Side-Chain Changes in a Minibinder Against a Bacterial Adenylyltransferase

The target was a probable bacterial nicotinate-nucleotide adenylyltransferase: MRIGVYGGSFNPPHAGHALVAAWLRWTDRVDEVWLMPAFGHPFDKVNAPFDVRLALCEAVASSVGAWVKVCSVERDLPAPSYTIHTLDHLARAHPAHAFRLGVGADVLPETPKWRAWDRILADYDPIVVGRAGWPTPEGAVDFPGISSTEIRRRAAAGEPIDALVIAATRDRIQAIYGSGPESVT

The starting design was a 65-residue minibinder: MTEEEKQREENIKAAVDLIQLFGKSPELFTVENVKKLGATESQLKFLAEFFKDSPILKGEKKVLE

Backbone model:
Amino acid sequence: MRIGVYGGSFNPPHAGHALVAAWLRWTDRVDEVWLMPAFGHPFDKVNAPFDVRLALCEAVASSVGAWVKVCSVERDLPAPSYTIHTLDHLARAHPAHAFRLGVGADVLPETPKWRAWDRILADYDPIVVGRAGWPTPEGAVDFPGISSTEIRRRAAAGEPIDALVIAATRDRIQAIYGSGPESVT
Amino acid sequence: MTEEEKQREENIKAAVDLIQLFGKSPELFTVENVKKLGATESQLKFLAEFFKDSPILKGEKKVLE
């Protein structure tokens, strides 16, 4: 199968991630989309714990469709997680799949600095995801500028987040981020 | 937040609700069915922005399977 690997912190995952997943699948770029939460140190106070972010991604996948999967592989790899190492691992583990990397337009300026970016281009043929506020690459579509940072800010301020998240995740996101540091579990 | 940003958030919510509704039966995600569900012209334009090169809003089942 053609698999789009869509990496990110997912802290939390949001409506923008769901739109991108649907775009990748329903414009015939991939057969499945794999949401791949970044793994971090267990005491990283910037991100919610990996298992919390993983569970939120599972709720997004269950809500969107059977063609969305959650990939926890970065937890099983040596830190720091290099994208090329993760993609090579997935390709070895799944020889019947062809992997393409989903990359946001907001990340593109930094990608030449990534380990083995030339190999990622050659072997994993990145799919660029447009983002409002950034130049739209050729062949990409601009997605709304939804950010996990704005969602966390609204949750902490008691502002509504319904328009920015998947309905199945709203109450959990509010509980996780809604009272600042003490609400992070 | 501008009126444009507010409208875009409303269109995002509507699009995500439709994606969830049709996620298990994508062959039903057509302009005809979306209109029957009460989608506004603004919402249809927003959906077309993301799926303009896809047959999904045209009702082509083969591409979605």

The site on the target combined a largely hydrophobic helical surface (L19, A22, W23, W26), a loop running from V141 to I146, and a patch around R154, A163 and L164. The binder met it mainly with its first and third helices and the loops following them. All structures and effects on binding described here were computed, not measured.

The first design carried I19F. The binder's I19 had packed against target residues L19, A22 and W26. This design ranked far worse than the start. No reliable bound arrangement emerged, which suggested that the space accommodating isoleucine could not take a bulkier, rigid ring.

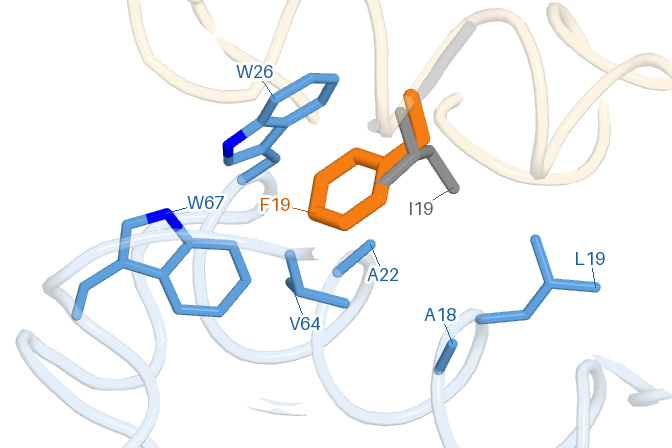
I19F near target L19, A22 and W26, with the old side chain in gray, the new one in orange and target residues in blue. Dashes in these pictures mark polar contacts in a single prediction; the discussion ignores those that don't recur across predictions.

The next design paired A15F with F50T. The binder's A15 had only grazed target L19, while F50 had packed against target F143 and P144 and formed a backbone hydrogen bond to W23. The result was a predicted loss. F15 still made little contact, and T50 kept the hydrogen bond but packed only against target V141. Losing the large hydrophobic ring was a plausible cause, although the two mutations were not separated.

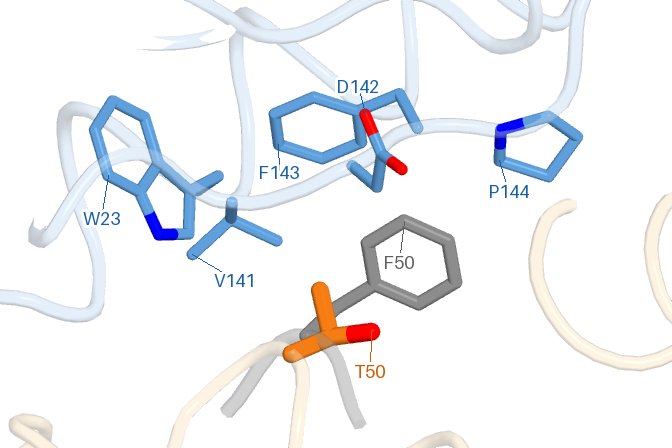
F50T beside target W23 and V141 to P144.

F22Y and E49K were then made together. The binder's F22 had brushed target W26, and E49 had brushed target V141. This design ranked better and became the best design so far, so both mutations were kept. Y22 remained peripheral, whereas K49 formed a hydrogen bond to the backbone of target D142. Backbone bonds from binder F50 and L64 disappeared. Lysine may have suited the neighborhood of an aspartate better than glutamate did, but the credit belonged to the pair.

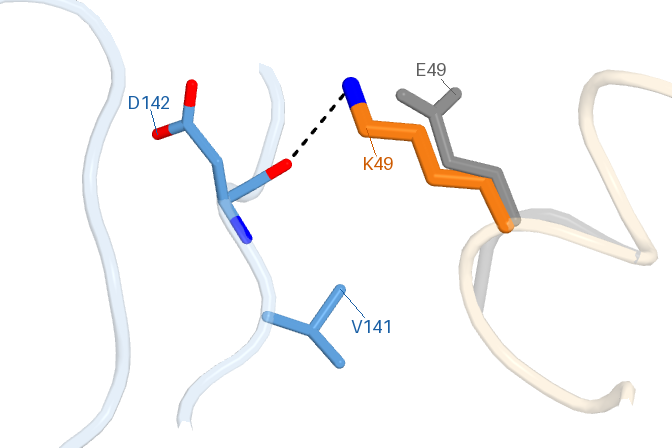
E49K beside target V141 and D142.

E9L replaced a binder glutamate that formed a salt bridge with target R154 and packed against A163 and L164. The mutation was predicted to be harmful and was dropped. Leucine retained the contact with target L164, but an uncharged side chain cannot pair with arginine, and the missing salt bridge probably accounted for the loss.

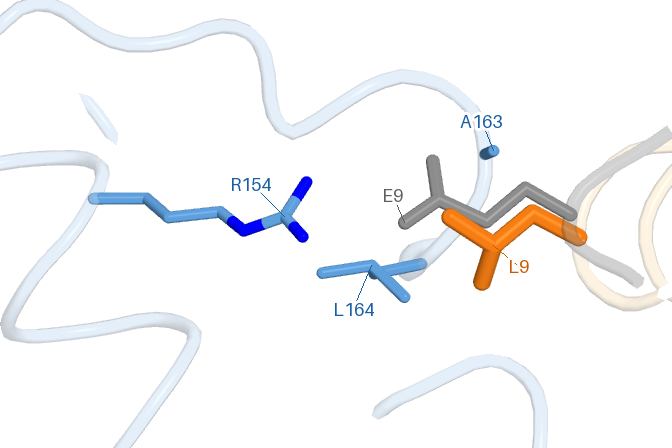
E9L with target R154, A163 and L164.

F50M changed a binder ring that now lay against target L19, V141, F143 and P144. It ranked worse than the best design so far. Methionine kept these contacts except P144 and regained the backbone bond to target W23, while binder K49 lost its bond to D142 and binder Q20 drew away from I166. A slender, flexible chain may have supported this part of the interface less well than a ring.

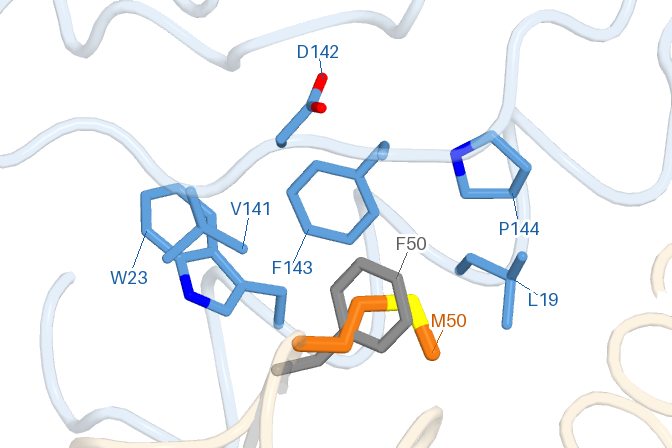
F50M among target L19, W23 and V141 to P144.

L21K altered a binder position with no lasting contact with the target. The ranking was essentially unchanged, and leucine was retained. Lysine did not engage the target either, which probably explained why so different a side chain was tolerated.

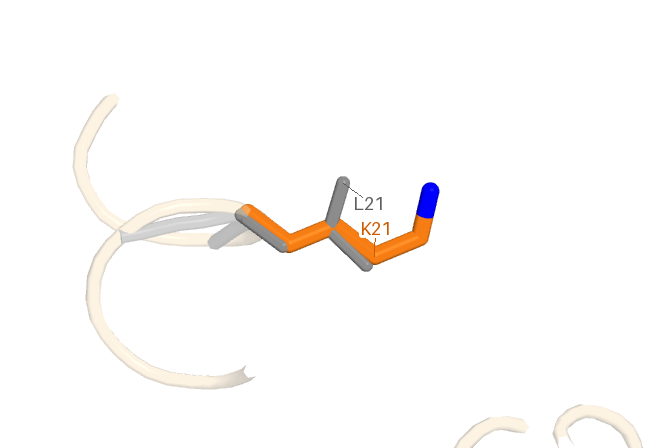
L21K, with no target residue near enough to be drawn.

Another design combined R8E and L28K. The binder's R8 had lightly touched target P144, G145 and I146, and L28 had no consistent partner on the target. The pair gave a predicted gain and was carried forward in the new best design so far. E8 only skimmed target P144 and K28 stayed clear, so the contacts did not explain the gain. Altered surface charge or a steadier binder fold may have contributed.

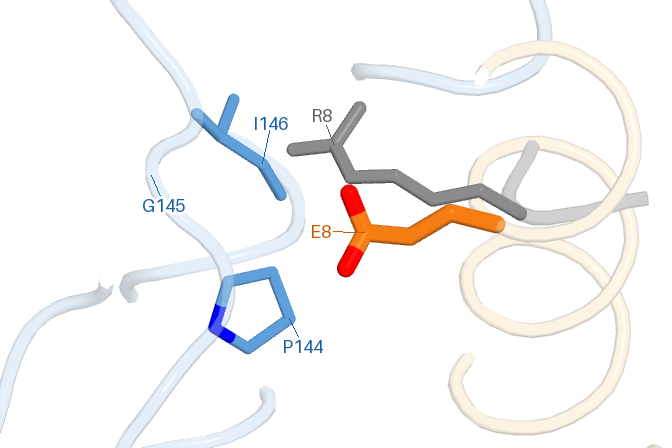
R8E beside target P144, G145 and I146.

In Q20L, the residue replaced was a binder glutamine resting on target S63 and I166. The mutation was predicted to be harmless but brought no advantage, and it was not kept. Leucine preserved both contacts and added target V64. A little more hydrophobic packing here apparently counted for little.

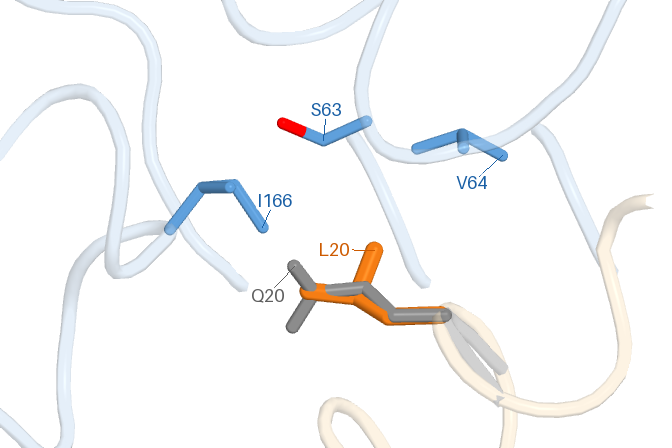
Q20L with target S63, V64 and I166.

P26K removed a proline in a binder loop that packed against target W26. A large predicted loss followed. Lysine found no stable contact, and binder K13, F46 and F50 also gave up some packing, although Y22 moved onto target W26. Proline both restricts the backbone and offers a compact nonpolar surface to an aromatic ring, and either property may have helped seat the loop.

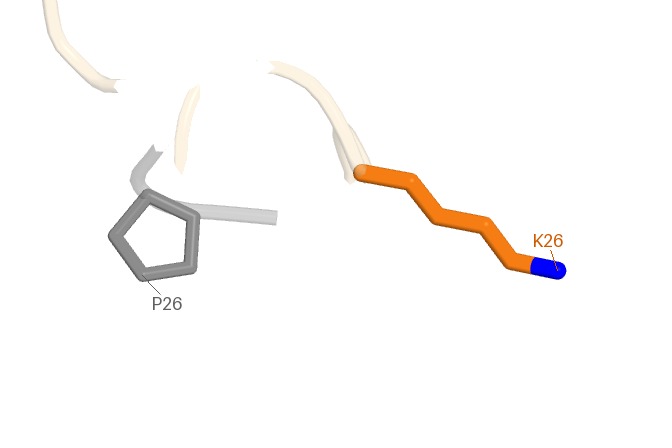
P26K, with the old binder laid onto the new pose and no target residue near enough to be drawn.

E60F changed a residue in the binder's fourth helix that had no regular contact with the target. This design ranked far better and became the best design so far. F60 itself did not engage the target. Nearby, however, binder P55 now packed against target T27 and D28, and binder L57 against target W26, while binder F51 lost contact with target L19. The effect therefore seemed indirect: the new ring may have repacked the binder so that the preceding loop lay closer to the target.

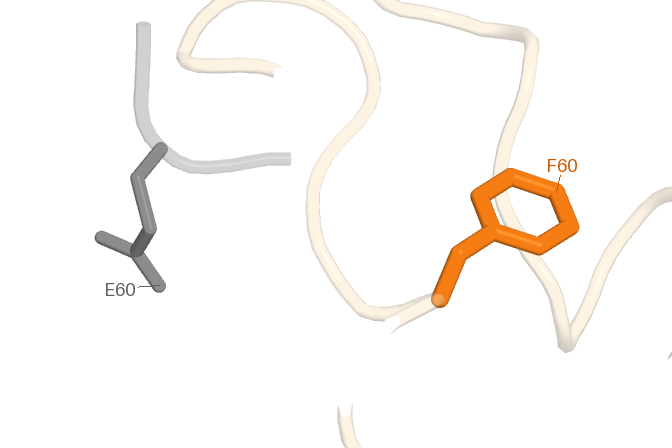
E60F, with the old binder laid onto the new pose and no target residue near enough to be drawn.

F50Y added a hydroxyl group to the binder ring that packed against target L19, V141, F143 and P144. The design ranked about level with the best design so far and was set aside. Tyrosine exchanged P144 for target W23 and formed a hydrogen bond to the backbone of D142. The ring probably did much the same job as before, with the new bond perhaps only repaying the cost of taking the hydroxyl out of water.

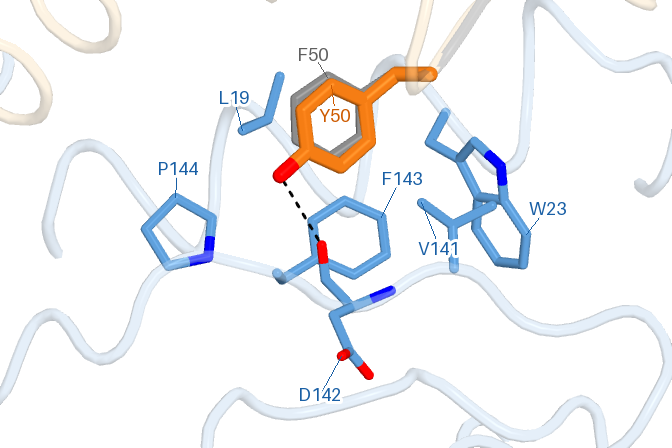
F50Y among target L19, W23 and V141 to P144.

Q20V was next combined with F50L. The binder's Q20 had contacted target S63 and I166, and F50 had bridged target L19 and the loop around F143. There was no clear predicted gain or loss, and neither mutation was kept. V20 packed only on target S63 and L50 only on F143, but binder V16 gained contacts with target L19 and I166, possibly compensating. In this pairing, at least, a branched hydrophobic side chain could stand in for the ring.

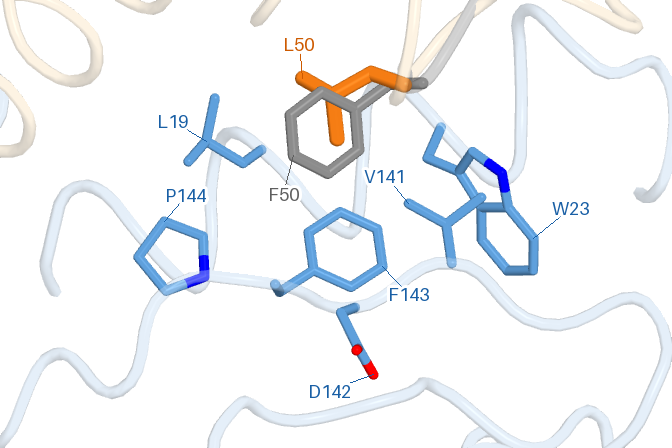
F50L among target L19, W23 and V141 to P144.

A further design carried E9I and L57A. The binder's E9 had supplied the salt bridge to target R154 and packed on L164, while L57 had lain against target W26. Together the mutations were predicted to be harmful. Both new side chains made only marginal contact with the target. The result agreed with E9L in pointing to the salt bridge, although reduced packing on the tryptophan may have shared the blame.

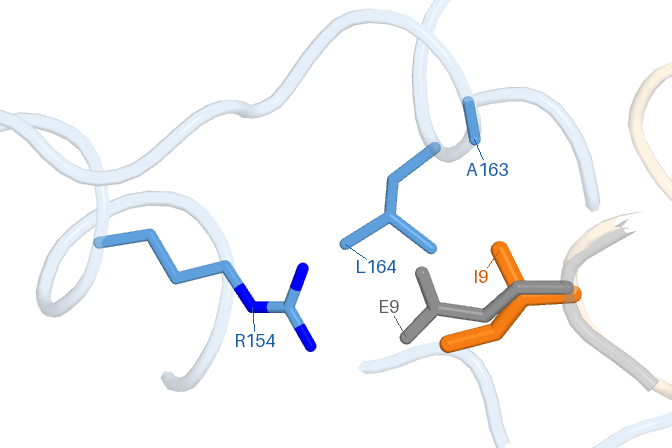
E9I with target R154, A163 and L164.

Q20F and K49M were introduced together. The binder's Q20 had packed on target S63 and I166, and K49 by this stage only grazed target V141 and D142. The ranking stayed about the same, so the best design so far stood. F20 also reached target A18, V60 and V64, while M49 remained marginal and binder F50 lost contact with target L19. Position 20 evidently had room for a ring, but its broader packing yielded no net benefit in this pair.

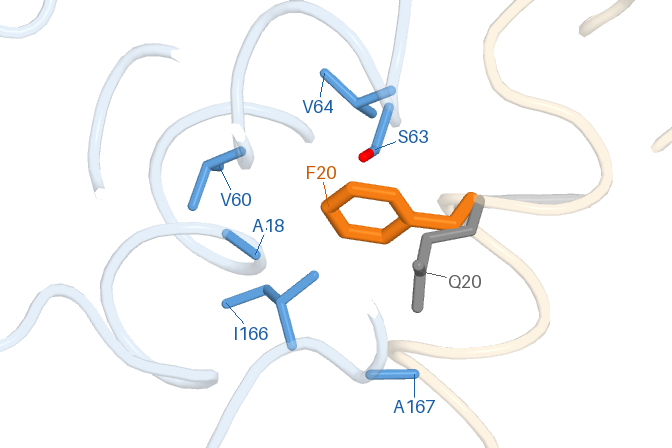
Q20F among target A18, V60, S63, V64 and I166.

I12V shortened a binder side chain that packed against target P144 and I146. It was predicted to be neutral and was not adopted. Valine held on to P144 but lost I146, and binder E8 settled against P144. The missing methyl group may have mattered little, or the neighboring contact may have made up for it.

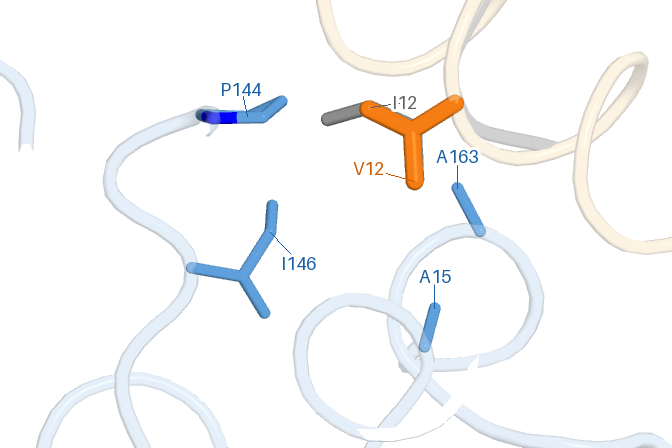
I12V with target A15, P144, I146 and A163.

P26R replaced the binder's loop proline, which rested on target W26. This design ranked worse. Arginine still packed against the tryptophan, but it brought a positive charge close to target R25. Repulsion may have added to the cost of losing proline's rigidity, while the retained packing may explain why the loss was smaller than with lysine.

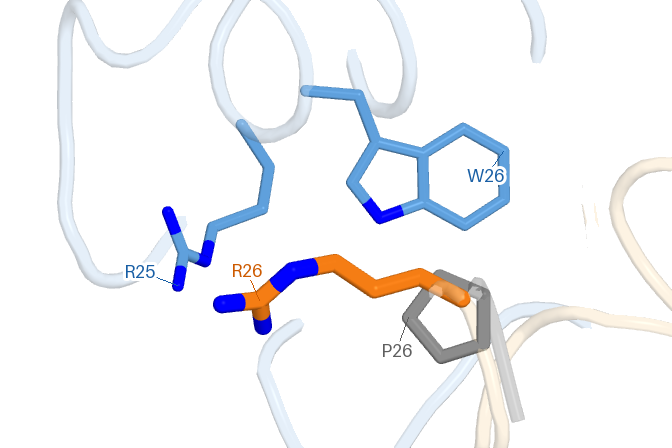
P26R beside target R25 and W26.

F50G and L57G were made in one design. The binder's F50 had packed on target L19, V141, F143 and P144, and L57 on target W26. The predicted loss was large. G50 offered only a backbone hydrogen bond to target W23, and G57 made no persistent contact. Glycine probably both emptied the hydrophobic contacts and loosened the backbone, though the share of each position was unknown.

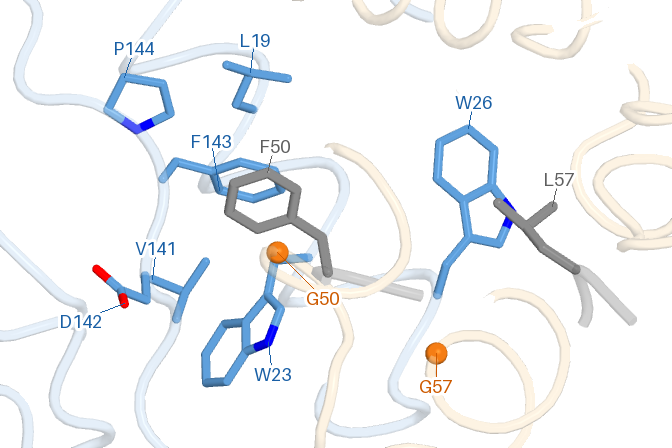
F50G and L57G with target L19, W23, W26 and V141 to P144.

The best design overall was the one produced by E60F, which also carried R8E, F22Y, L28K and E49K. It ranked far better than the start, and its interface was predicted with confidence.

Its sequence was: MTEEEKQEEENIKAAVDLIQLYGKSPEKFTVENVKKLGATESQLKFLAKFFKDSPILKGFKKVLE

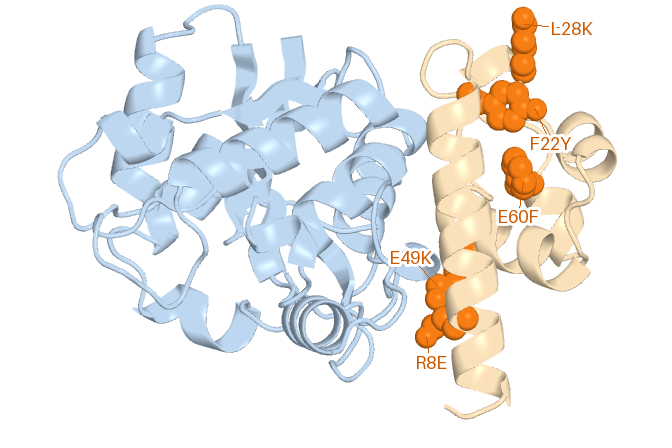
The final complex, with the target in pale blue, the binder in pale orange and side chains that differ from the start as orange spheres.

Taken together, the predictions favored a binder that wrapped target W26 and the adjoining helix in nonpolar side chains, here I19, P26, F29, F51, I56 and L57. They preferred isoleucine to phenylalanine at binder position 19, and proline to either positively charged residue at position 26. Against the target loop around F143, they favored a substantial hydrophobic residue at position 50, with phenylalanine and tyrosine about equal and leucine tolerated alongside Q20V. Methionine there was unfavorable, as were the paired mutations that included threonine or glycine. Opposite target R154, they favored glutamate at position 9 over a hydrophobic replacement.

Binder positions 20 and 21 were permissive, and position 12 accepted valine, but extra hydrophobic packing at position 20 brought no predicted reward. The gains came from mutations at the margins of the interface or outside it, above all phenylalanine at position 60. The predictions thus favored preserving the hydrophobic center and the salt bridge while adjusting the residues around them.